The starting design is an antibody Fv, made of VH and VL domains, for which modelling finds no settled position on its target, the acyl carrier protein of Burkholderia. All structures and binding outcomes here are computed predictions, not measurements, and only experiments could confirm them.

Target sequence: MELSEAQATTEHRVKTIIREQLCISNPAIDNGASFQTDLGADSLDIVEMTMTLEDEFGFEIPDSKMLQLTTVQSVIDYCAANAGKVPA

Starting design: VH: EVQLVQSGAEVKKPGASVKVSCKASGYVISSGHIHWVRQAPGQGLEWIGGILPGYGRTYYRRKFQGRVTMTADTSTSTVYMELSSLRSEDTAVYYCARLVKAEREDPEHSSYWGQGTLVTVSS VL: DVQVTQSPSSLSASVGDRVTITCRSSQSLDDDNFHNIKSWYLHKPGKAPQLLIYDTSYVASGVPDRFSGSGSGTDFTLTISSLQPEDFATYYCLQRSKRSGTFGQGTKVEIK

Computed backbone of the complex, before any changes:
Amino acid sequence: MELSEAQATTEHRVKTIIREQLCISNPAIDNGASFQTDLGADSLDIVEMTMTLEDEFGFEIPDSKMLQLTTVQSVIDYCAANAGKVPA
Amino acid sequence: EVQLVQSGAEVKKPGASVKVSCKASGYVISSGHIHWVRQAPGQGLEWIGGILPGYGRTYYRRKFQGRVTMTADTSTSTVYMELSSLRSEDTAVYYCARLVKAEREDPEHSSYWGQGTLVTVSS
Amino acid sequence: DVQVTQSPSSLSASVGDRVTITCRSSQSLDDDNFHNIKSWYLHKPGKAPQLLIYDTSYVASGVPDRFSGSGSGTDFTLTISSLQPEDFATYYCLQRSKRSGTFGQGTKVEIK
Repeated sequence: MELSEAQATTEHRVKTIIREQLCISNPAIDNGASFQTDLGADSLDIVEMTMTLEDEFGFEIPDSKMLQLTTVQSVIDYCAANAGKVPA
Repeated sequence: EVQLVQSGAEVKKPGASVKVSCKASGYVISSGHIHWVRQAPGQGLEWIGGILPGYGRTYYRRKFQGRVTMTADTSTSTVYMELSSLRSEDTAVYYCARLVKAEREDPEHSSYWGQGTLVTVSS
Repeated sequence: DVQVTQSPSSLSASVGDRVTITCRSSQSLDDDNFHNIKSWYLHKPGKAPQLLIYDTSYVASGVPDRFSGSGSGTDFTLTISSLQPEDFATYYCLQRSKRSGTFGQGTKVEIK
């Protein structure tokens, strides 16, 4: 399946952050993977990864939303939808 | 081996500013937060704030908003904390710390602290 | 802002004693452990603080098995099952959220 150019760029940026935070050397991260059950993230990893994503994409991620963003794909989708939005 | 090395002790007058450096080695500083913590004489530890060096994003405790600035130079693996409008109650040992697991190849959780920098504010 | 109350402020104990130190965070914050990270640090004069317990109950690298942590809701506890001579120090809890952190005021553990 071919991704849009914007989604492919977002996917790359998100996966780079995930690999660095979770110390994953395997370049292939399954988009369906769960951060905690599949990728071994702990609570500190989730907090720090969330902050890094906010910095990369230029918007804040509410705590309630982060609880819903449990998979790699969910983060990619959310970041793609919200990247570059101007705060009110 | 992860190390954080801080700049030396400083003596300042009230109203001045101080800038403390914290140089990291043994890990990539852009990949994790550096926190600043202080301890005044006879007091406990007090969290000041943190910085994500790769993006320069900072988070300050409300009490320090407007007086503290944290910056990073990833090319020299150094972070800085500047505290302005110094008062005598700012006399403390200032620590930089990484409060997360060791970088990259070690899944174990530990904390890494600088040796501390004494800042003395006296009139 | 989170308030953290640590008790006791000090205690005297003998080698071999069981020591328990408790922190309570303010009820004005959420009880969600996902976004509130609880940890314990040891601090000796002239040395940098040392992480003992992270995420409520996990023992940090190189920390002896006599140290344990537990907690639920607003309360979290550090236990030293059998105090050793090197354990006489000041202990701090830390409650951290995404953009903030609050240390307890500390517990000085002194030899009796």

Residues are numbered sequentially along each chain, without an antibody numbering scheme. Each variant is built on the best design so far, called the baseline, and compared with it.

## Variant 1: aromatic rings

VH H33F + VH Y55F + VL F34N scores below the starting design. Both VH swaps replace a ring that can hydrogen bond with a purely hydrophobic one, while the VL swap trades a ring for a small amide. Neither design has a reliable placement on the target, so contacts cannot explain the drop.

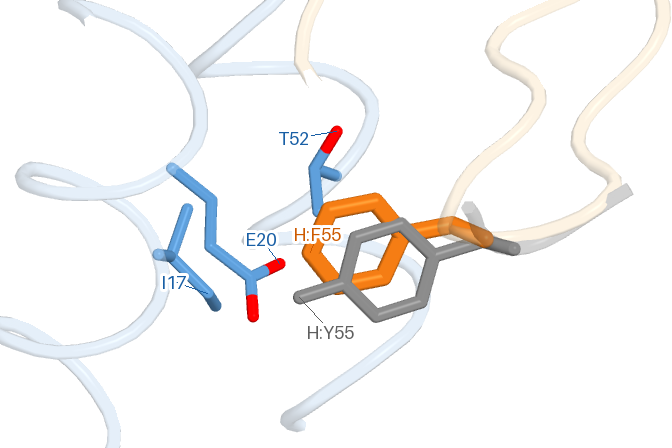
VH Y55F near target Ile17, Glu20 and Thr52, with the old side chain overlaid in gray, the new one in orange and target residues in blue. Dashes in these pictures mark polar contacts in a single prediction; the description keeps to bonds found in a majority of the models.

## Variant 2: the first loop of each chain

With VH H33D + VL D32S + VL H35F, computed binding goes down. The swaps remove two histidines and move a negative charge from CDR-L1 to CDR-H1. The Fv's position remains uncertain, leaving no structural explanation, and the starting design stays as the baseline.

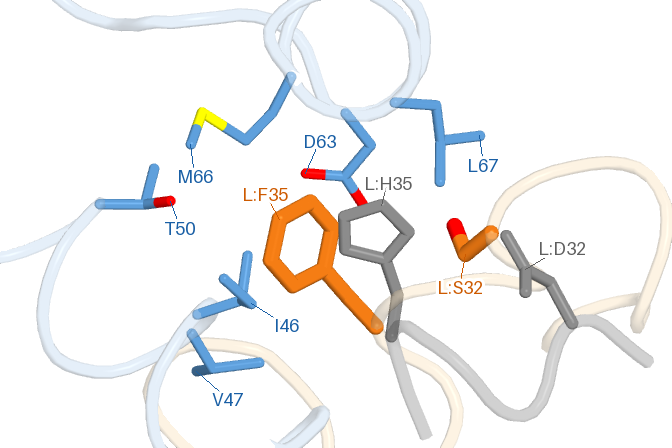
VL H35F and VL D32S, with target Ile46, Val47, Asp63 and Met66.

## Variant 3: three loops at once

VH G54R + VH E105D + VL R96F is far more likely to bind, by the model, and becomes the baseline. The Fv now takes up a defined position. VH Arg54 forms a salt bridge with target Glu20. VH Asp105 lies against target Ser25, hydrogen bonding to its side chain and backbone, and makes a main-chain hydrogen bond with target Cys23. VL Phe96 rests on target Leu44.

The chemistry is complementary: a positive charge meets an acid, a short polar side chain meets a loop, and a hydrophobic ring replaces a charge beside a leucine. Because the swaps arrive together, none can take sole credit.

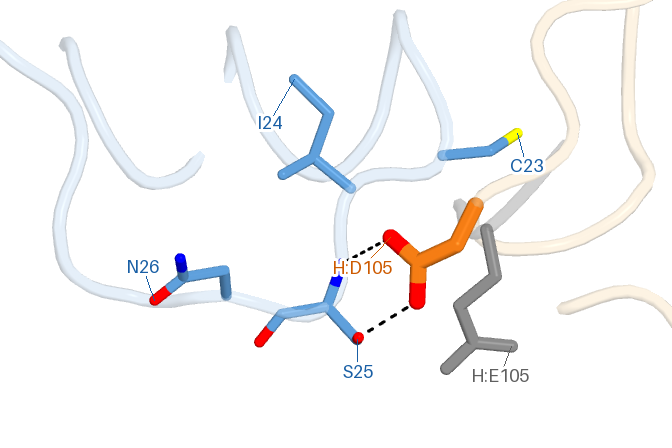
VH E105D beside target Cys23, Ile24, Ser25 and Asn26.

## Variant 4: two aspartates

VH D105Q + VL D55G scores far below the new baseline, and the defined placement is lost. In the baseline, VL Asp55 hydrogen bonds to the side chain and backbone of target Ser43, much as VH Asp105 does at target Ser25. Glycine has no side chain to offer, and glutamine is longer than aspartate and uncharged. These polar anchors may help hold the Fv in register.

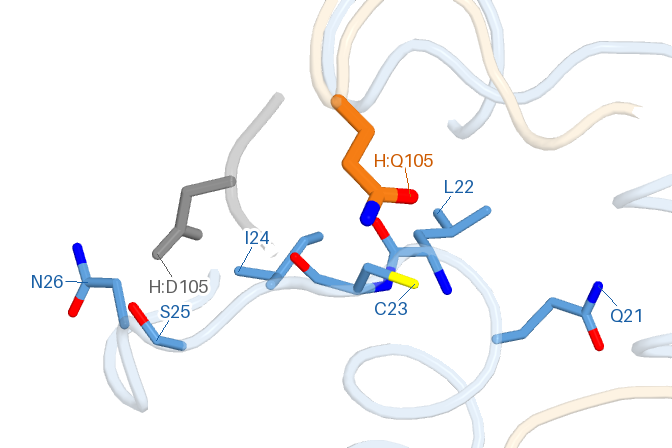
VH D105Q with the target stretch from Gln21 to Asn26.

## Variant 5: methionine and leucines

Computed binding falls steeply with VH D105M + VL F34L + VL K98L, and the Fv has no dependable position. Methionine cannot reproduce the side-chain hydrogen bonds of VH Asp105. VL Lys98 in the baseline lies along target Val47 and Met51, pairs with target Glu54 and hydrogen bonds to the backbone of target Ile61. Leucine could imitate only the packing. VL Phe34 merely grazes target Leu67, so the polar losses seem the likelier cause.

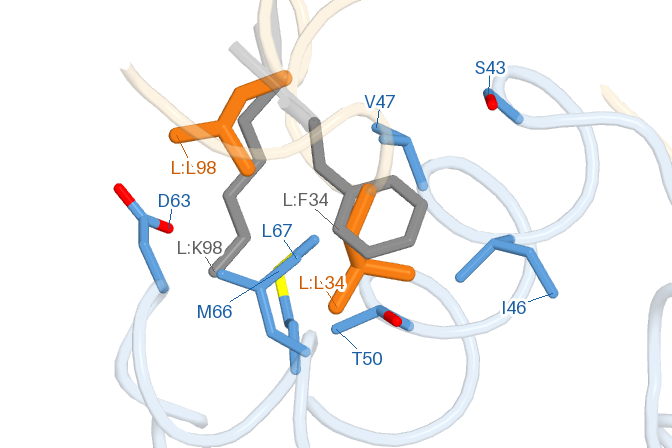
VL K98L and VL F34L near target Val47, Asp63, Met66 and Leu67.

## Variant 6: side-chain size

VH Y55V + VH V100H + VL N33F is much less likely to bind, by the model. VH Tyr55 lies against target Asp55 and Glu56 and hydrogen bonds to the latter, whereas valine reaches only Asp55. VH Val100 touches target Leu44 and Asp45, while the larger histidine keeps only Leu44. VL Phe33 gains packing against target Ile46 in place of asparagine's faint contact with Leu67, apparently too little to compensate.

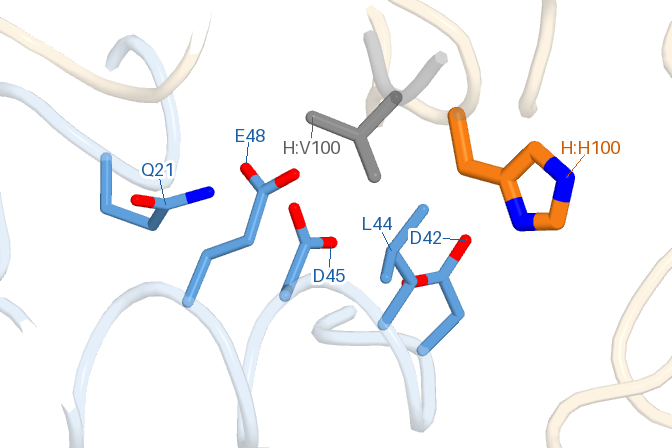
VH V100H among target Asp42, Leu44, Asp45 and Glu48.

## Variant 7: VL framework and CDR-L3

VL Y54D + VL S97N scores far below the baseline, with no trustworthy placement. VL Tyr54 is a framework residue, yet it rests against target Asp42. Aspartate removes that ring and would put one negative charge beside another. VL Ser97 has no consistent target contact, which points to the framework swap, although an effect on loop shape cannot be excluded.

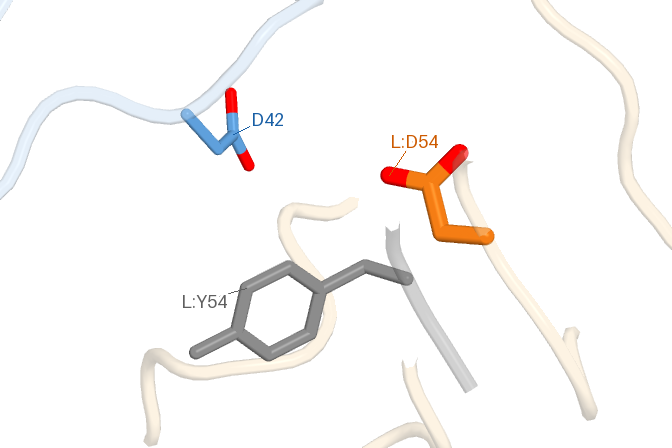
VL Y54D beside target Asp42.

## Variant 8: serine, lysine and tryptophan

With VH H33S + VH Y55K + VL K98W, computed binding goes down sharply. VH Ser33 hydrogen bonds to target Glu48 but lacks histidine's packing on Glu48 and Met51. VH Lys55 keeps target Asp55 and loses Glu56. VL Trp98 spreads over target Val47, Thr50, Asp63, Met66 and Leu67, giving up lysine's salt bridge to Glu54.

The Fv also shifts. VH Arg57 picks up target Met51 and Glu54, but VH Ser31 leaves target Glu20 and VH His35 loses its hydrogen bond to target Glu48. Broad new contact in one place can come with losses across the interface.

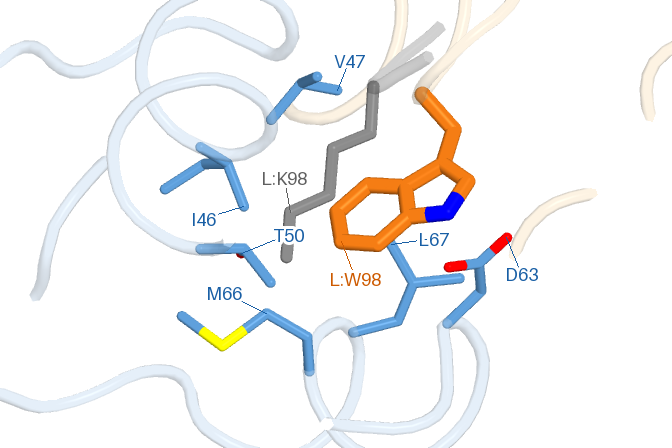
VL K98W with target Val47, Thr50, Asp63, Met66 and Leu67.

## Variant 9: added bulk in VH

VH G32I + VH L52Y is far less likely to bind, by the model. VH Gly32 just brushes target Gln21, and isoleucine there finds no lasting contact. VH Tyr52 meets target Thr52, as leucine does. Elsewhere, VH Val100 loses target Leu44 and Asp45, and VH Lys101 moves from target Leu22 to Asp42. The added bulk may displace CDR-H3, at a cost that a new salt bridge from VL Arg99 to target Asp55 does not repay.

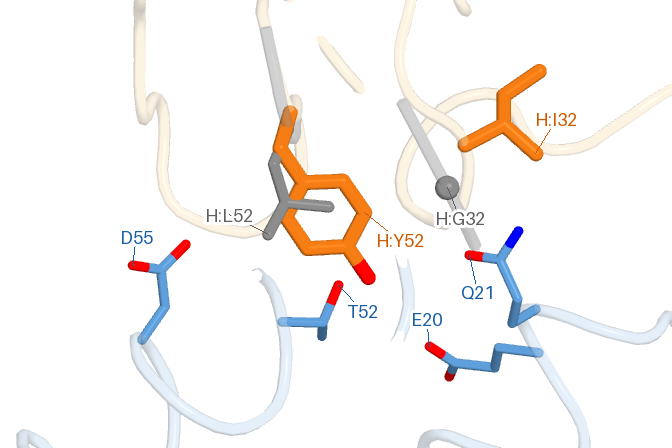
VH L52Y and VH G32I, with target Glu20, Gln21, Thr52 and Asp55.

## Variant 10: arginine and phenylalanine

VH S31R + VH V100F scores far below the baseline. VH Ser31 sits against target Glu20, but arginine only skims that acid and forms no salt bridge. VH Phe100 keeps target Leu44 and loses Asp45, just as histidine does. Hydrogen bonds from VH His35 to target Glu48 and from VH Lys101 to the backbone of target Gly40 also disappear. Both rings tried at VH 100 suggest a space better suited to valine.

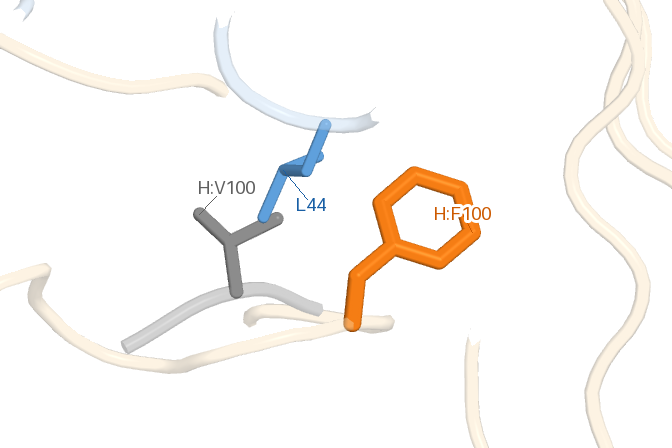
VH V100F beside target Leu44.

## Variant 11: tyrosine, leucine and serine

Computed binding goes down with VH H33Y + VH A102L + VL N33S. VH Tyr33 preserves the packing on target Glu48 and Met51 and adds a backbone hydrogen bond to Glu48, while VL 33 stays marginal at target Leu67. The losses cluster in CDR-H3: VH Leu102 lacks alanine's light touch on target Cys23, VH Lys101 and VH Arg104 leave target Leu22 and Ser25, and VH Asp105 loses its main-chain bond. A disturbed loop is a plausible cause.

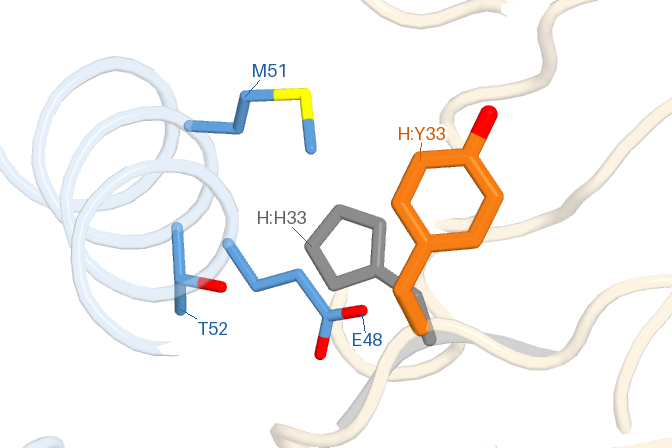
VH H33Y with target Glu48, Met51 and Thr52.

## Variant 12: changes of charge

VH K101E + VL V59R is much less likely to bind, by the model, and no clear placement survives. VH Lys101 lies against target Leu22 and hydrogen bonds to the backbone of Gly40. Glutamate cannot donate such a bond, and nearby target Asp42, Asp45 and Glu48 probably repel it. VL Val59 makes no regular contact, so its swap is the weaker suspect.

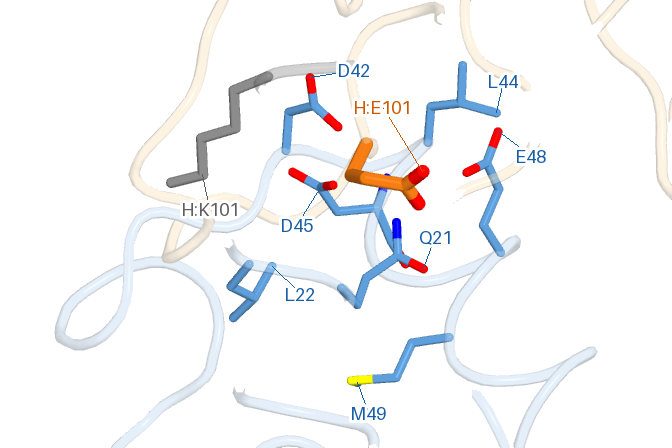
VH K101E near target Leu22, Asp42, Asp45 and Glu48.

## Variant 13: lysine and glycine

VH R54K + VH L99G brings a large drop in computed binding. VH Lys54 retains the salt bridge to target Glu20, but glycine removes the packing of VH Leu99 on target Leu44. VH Val100 also loses target Leu44 and Asp45, and VH Arg104 loses target Ser25. The VH leucine may therefore both cover the target and support the shape of CDR-H3.

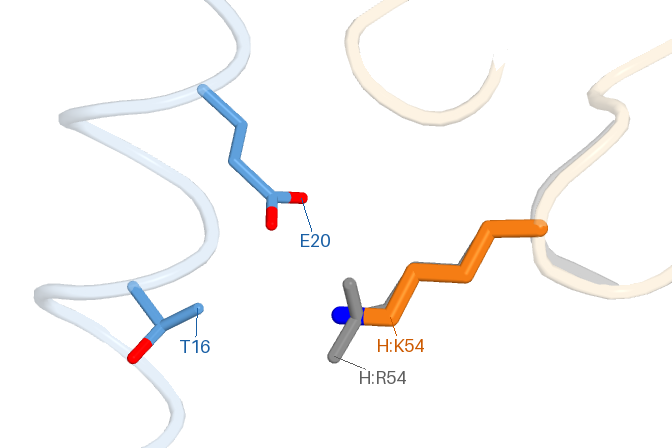
VH R54K with target Thr16 and Glu20.

## Variant 14: neighbours in CDR-L1

VL N33G + VL F34I scores above the baseline and replaces it. Both old residues only graze target Leu67. Now VL Gly33 lightly touches target Ser43 and Val47, while VL Ile34 settles against target Asp63, Met66 and Leu67. VH Arg57 takes over target Met51 and the Glu54 salt bridge from VL Lys98, and VL Ile37 leaves target Val47.

Glycine's flexibility may let the loop seat a branched side chain on this largely hydrophobic patch. The similar leucine in variant 5 comes with different companion swaps, so it is no fair test of the idea.

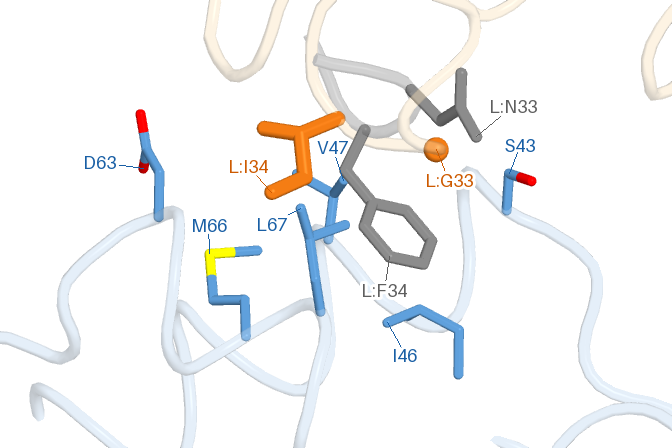
VL F34I and VL N33G, with target Ser43, Val47, Asp63, Met66 and Leu67.

## Variant 15: shorter side chains

Computed binding goes up with VH L52S + VH E103D, and both swaps are carried forward. Local contacts do not explain the gain: VH Ser52 touches target Thr52 less than leucine does, and VH 103 still only brushes target Cys23.

CDR-H3 rearranges its contacts, with VH Val100 reaching target Glu48 and VH Arg104 reaching target Cys23. Meanwhile VH Lys101 leaves target Leu22, and VH Arg98 and VH Asp105 lose bonds to the target backbone at Gln21 and Cys23. Shorter side chains may allow an easier overall fit.

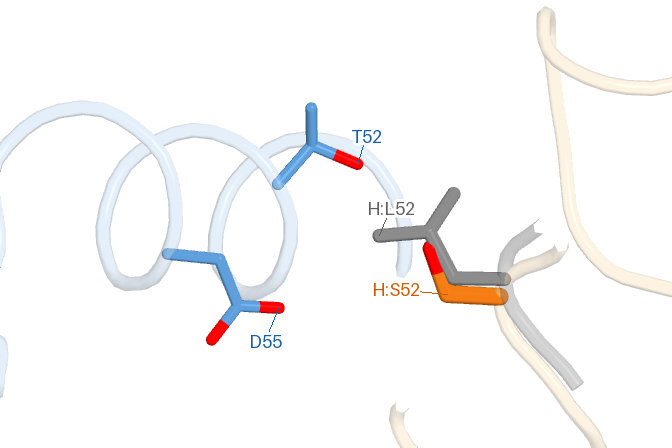
VH L52S near target Thr52 and Asp55.

## Variant 16: charges and tyrosines

VH Y55K + VL D32Y is less likely to bind than the updated baseline, by the model. VH Tyr55 covers target Thr52, Asp55 and Glu56 and hydrogen bonds to Glu56. Lysine forms a salt bridge with that glutamate but packs only against Asp55. VL 32 has no stable target contact in either form.

Despite gains elsewhere, including a salt bridge from VH Arg54 to target Glu56, VH Val100 loses target Glu48 and VL Ile34 loses target Val47 and Met66. Extra charge pairing seems not to replace the lost packing.

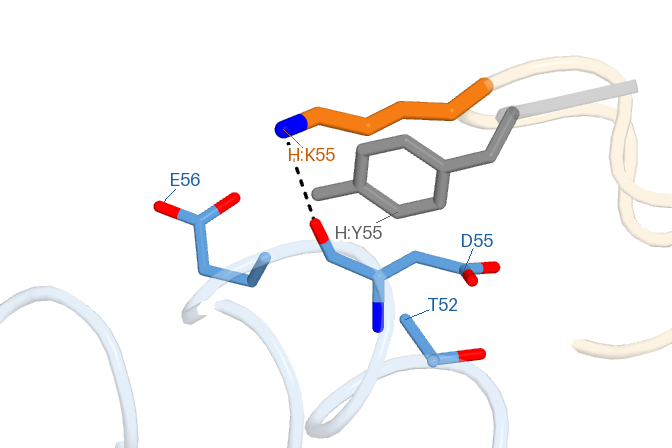
VH Y55K with target Thr52, Asp55 and Glu56.

## The best design and what the target favors

Variant 15 ranks highest, with a confidently modelled interface and predicted binding far above the start. It carries VH L52S + G54R + E103D + E105D and VL N33G + F34I + R96F.

Final design: VH: EVQLVQSGAEVKKPGASVKVSCKASGYVISSGHIHWVRQAPGQGLEWIGGISPRYGRTYYRRKFQGRVTMTADTSTSTVYMELSSLRSEDTAVYYCARLVKADRDDPEHSSYWGQGTLVTVSS VL: DVQVTQSPSSLSASVGDRVTITCRSSQSLDDDGIHNIKSWYLHKPGKAPQLLIYDTSYVASGVPDRFSGSGSGTDFTLTISSLQPEDFATYYCLQFSKRSGTFGQGTKVEIK

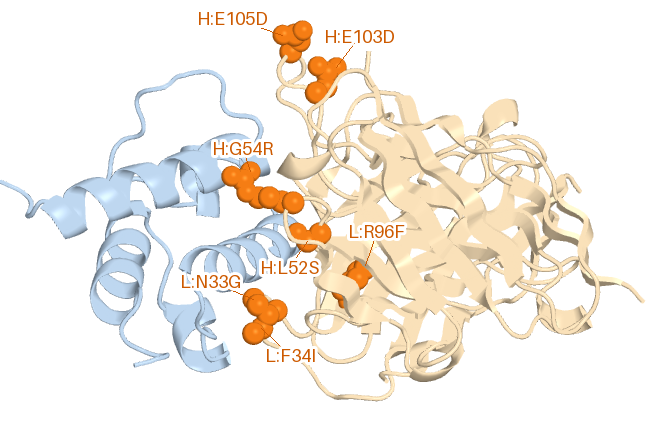
The whole final complex, with the target in pale blue, the binder in pale orange and side chains that differ from the start as orange spheres.

Since every variant combines swaps, preferences at single positions are inferences. The predictions favor hydrophobic cover for target Leu44, supplied by VH Leu99, VH Val100, VL Ile37 and VL Phe96. They also favor VL Ile34, next to a glycine, against target Val47, Met66 and Leu67.

Around these patches, the target's acids are best met by well-placed positive charges and hydrogen-bond donors: VH Arg54 for Glu20, VH His33 and VH His35 for Glu48, VH Arg57 for Glu54 and Asp55, VH Tyr55 for Glu56, and VL His35 and VL Lys98 for Asp63. VL Tyr54 offers a ring to target Asp42, and VL Asp55 accepts hydrogen bonds from target Ser43. Serine at VH 52 and aspartate at VH 103 and 105 accompany the best result, although none is a main contact in the final model.

The predictions disfavor rings at VH 100, glycine at VH 99, added bulk at VH 32 and 52, acids at VH 101 or VL 54, and replacement of VH Tyr55, even by a residue that forms a salt bridge.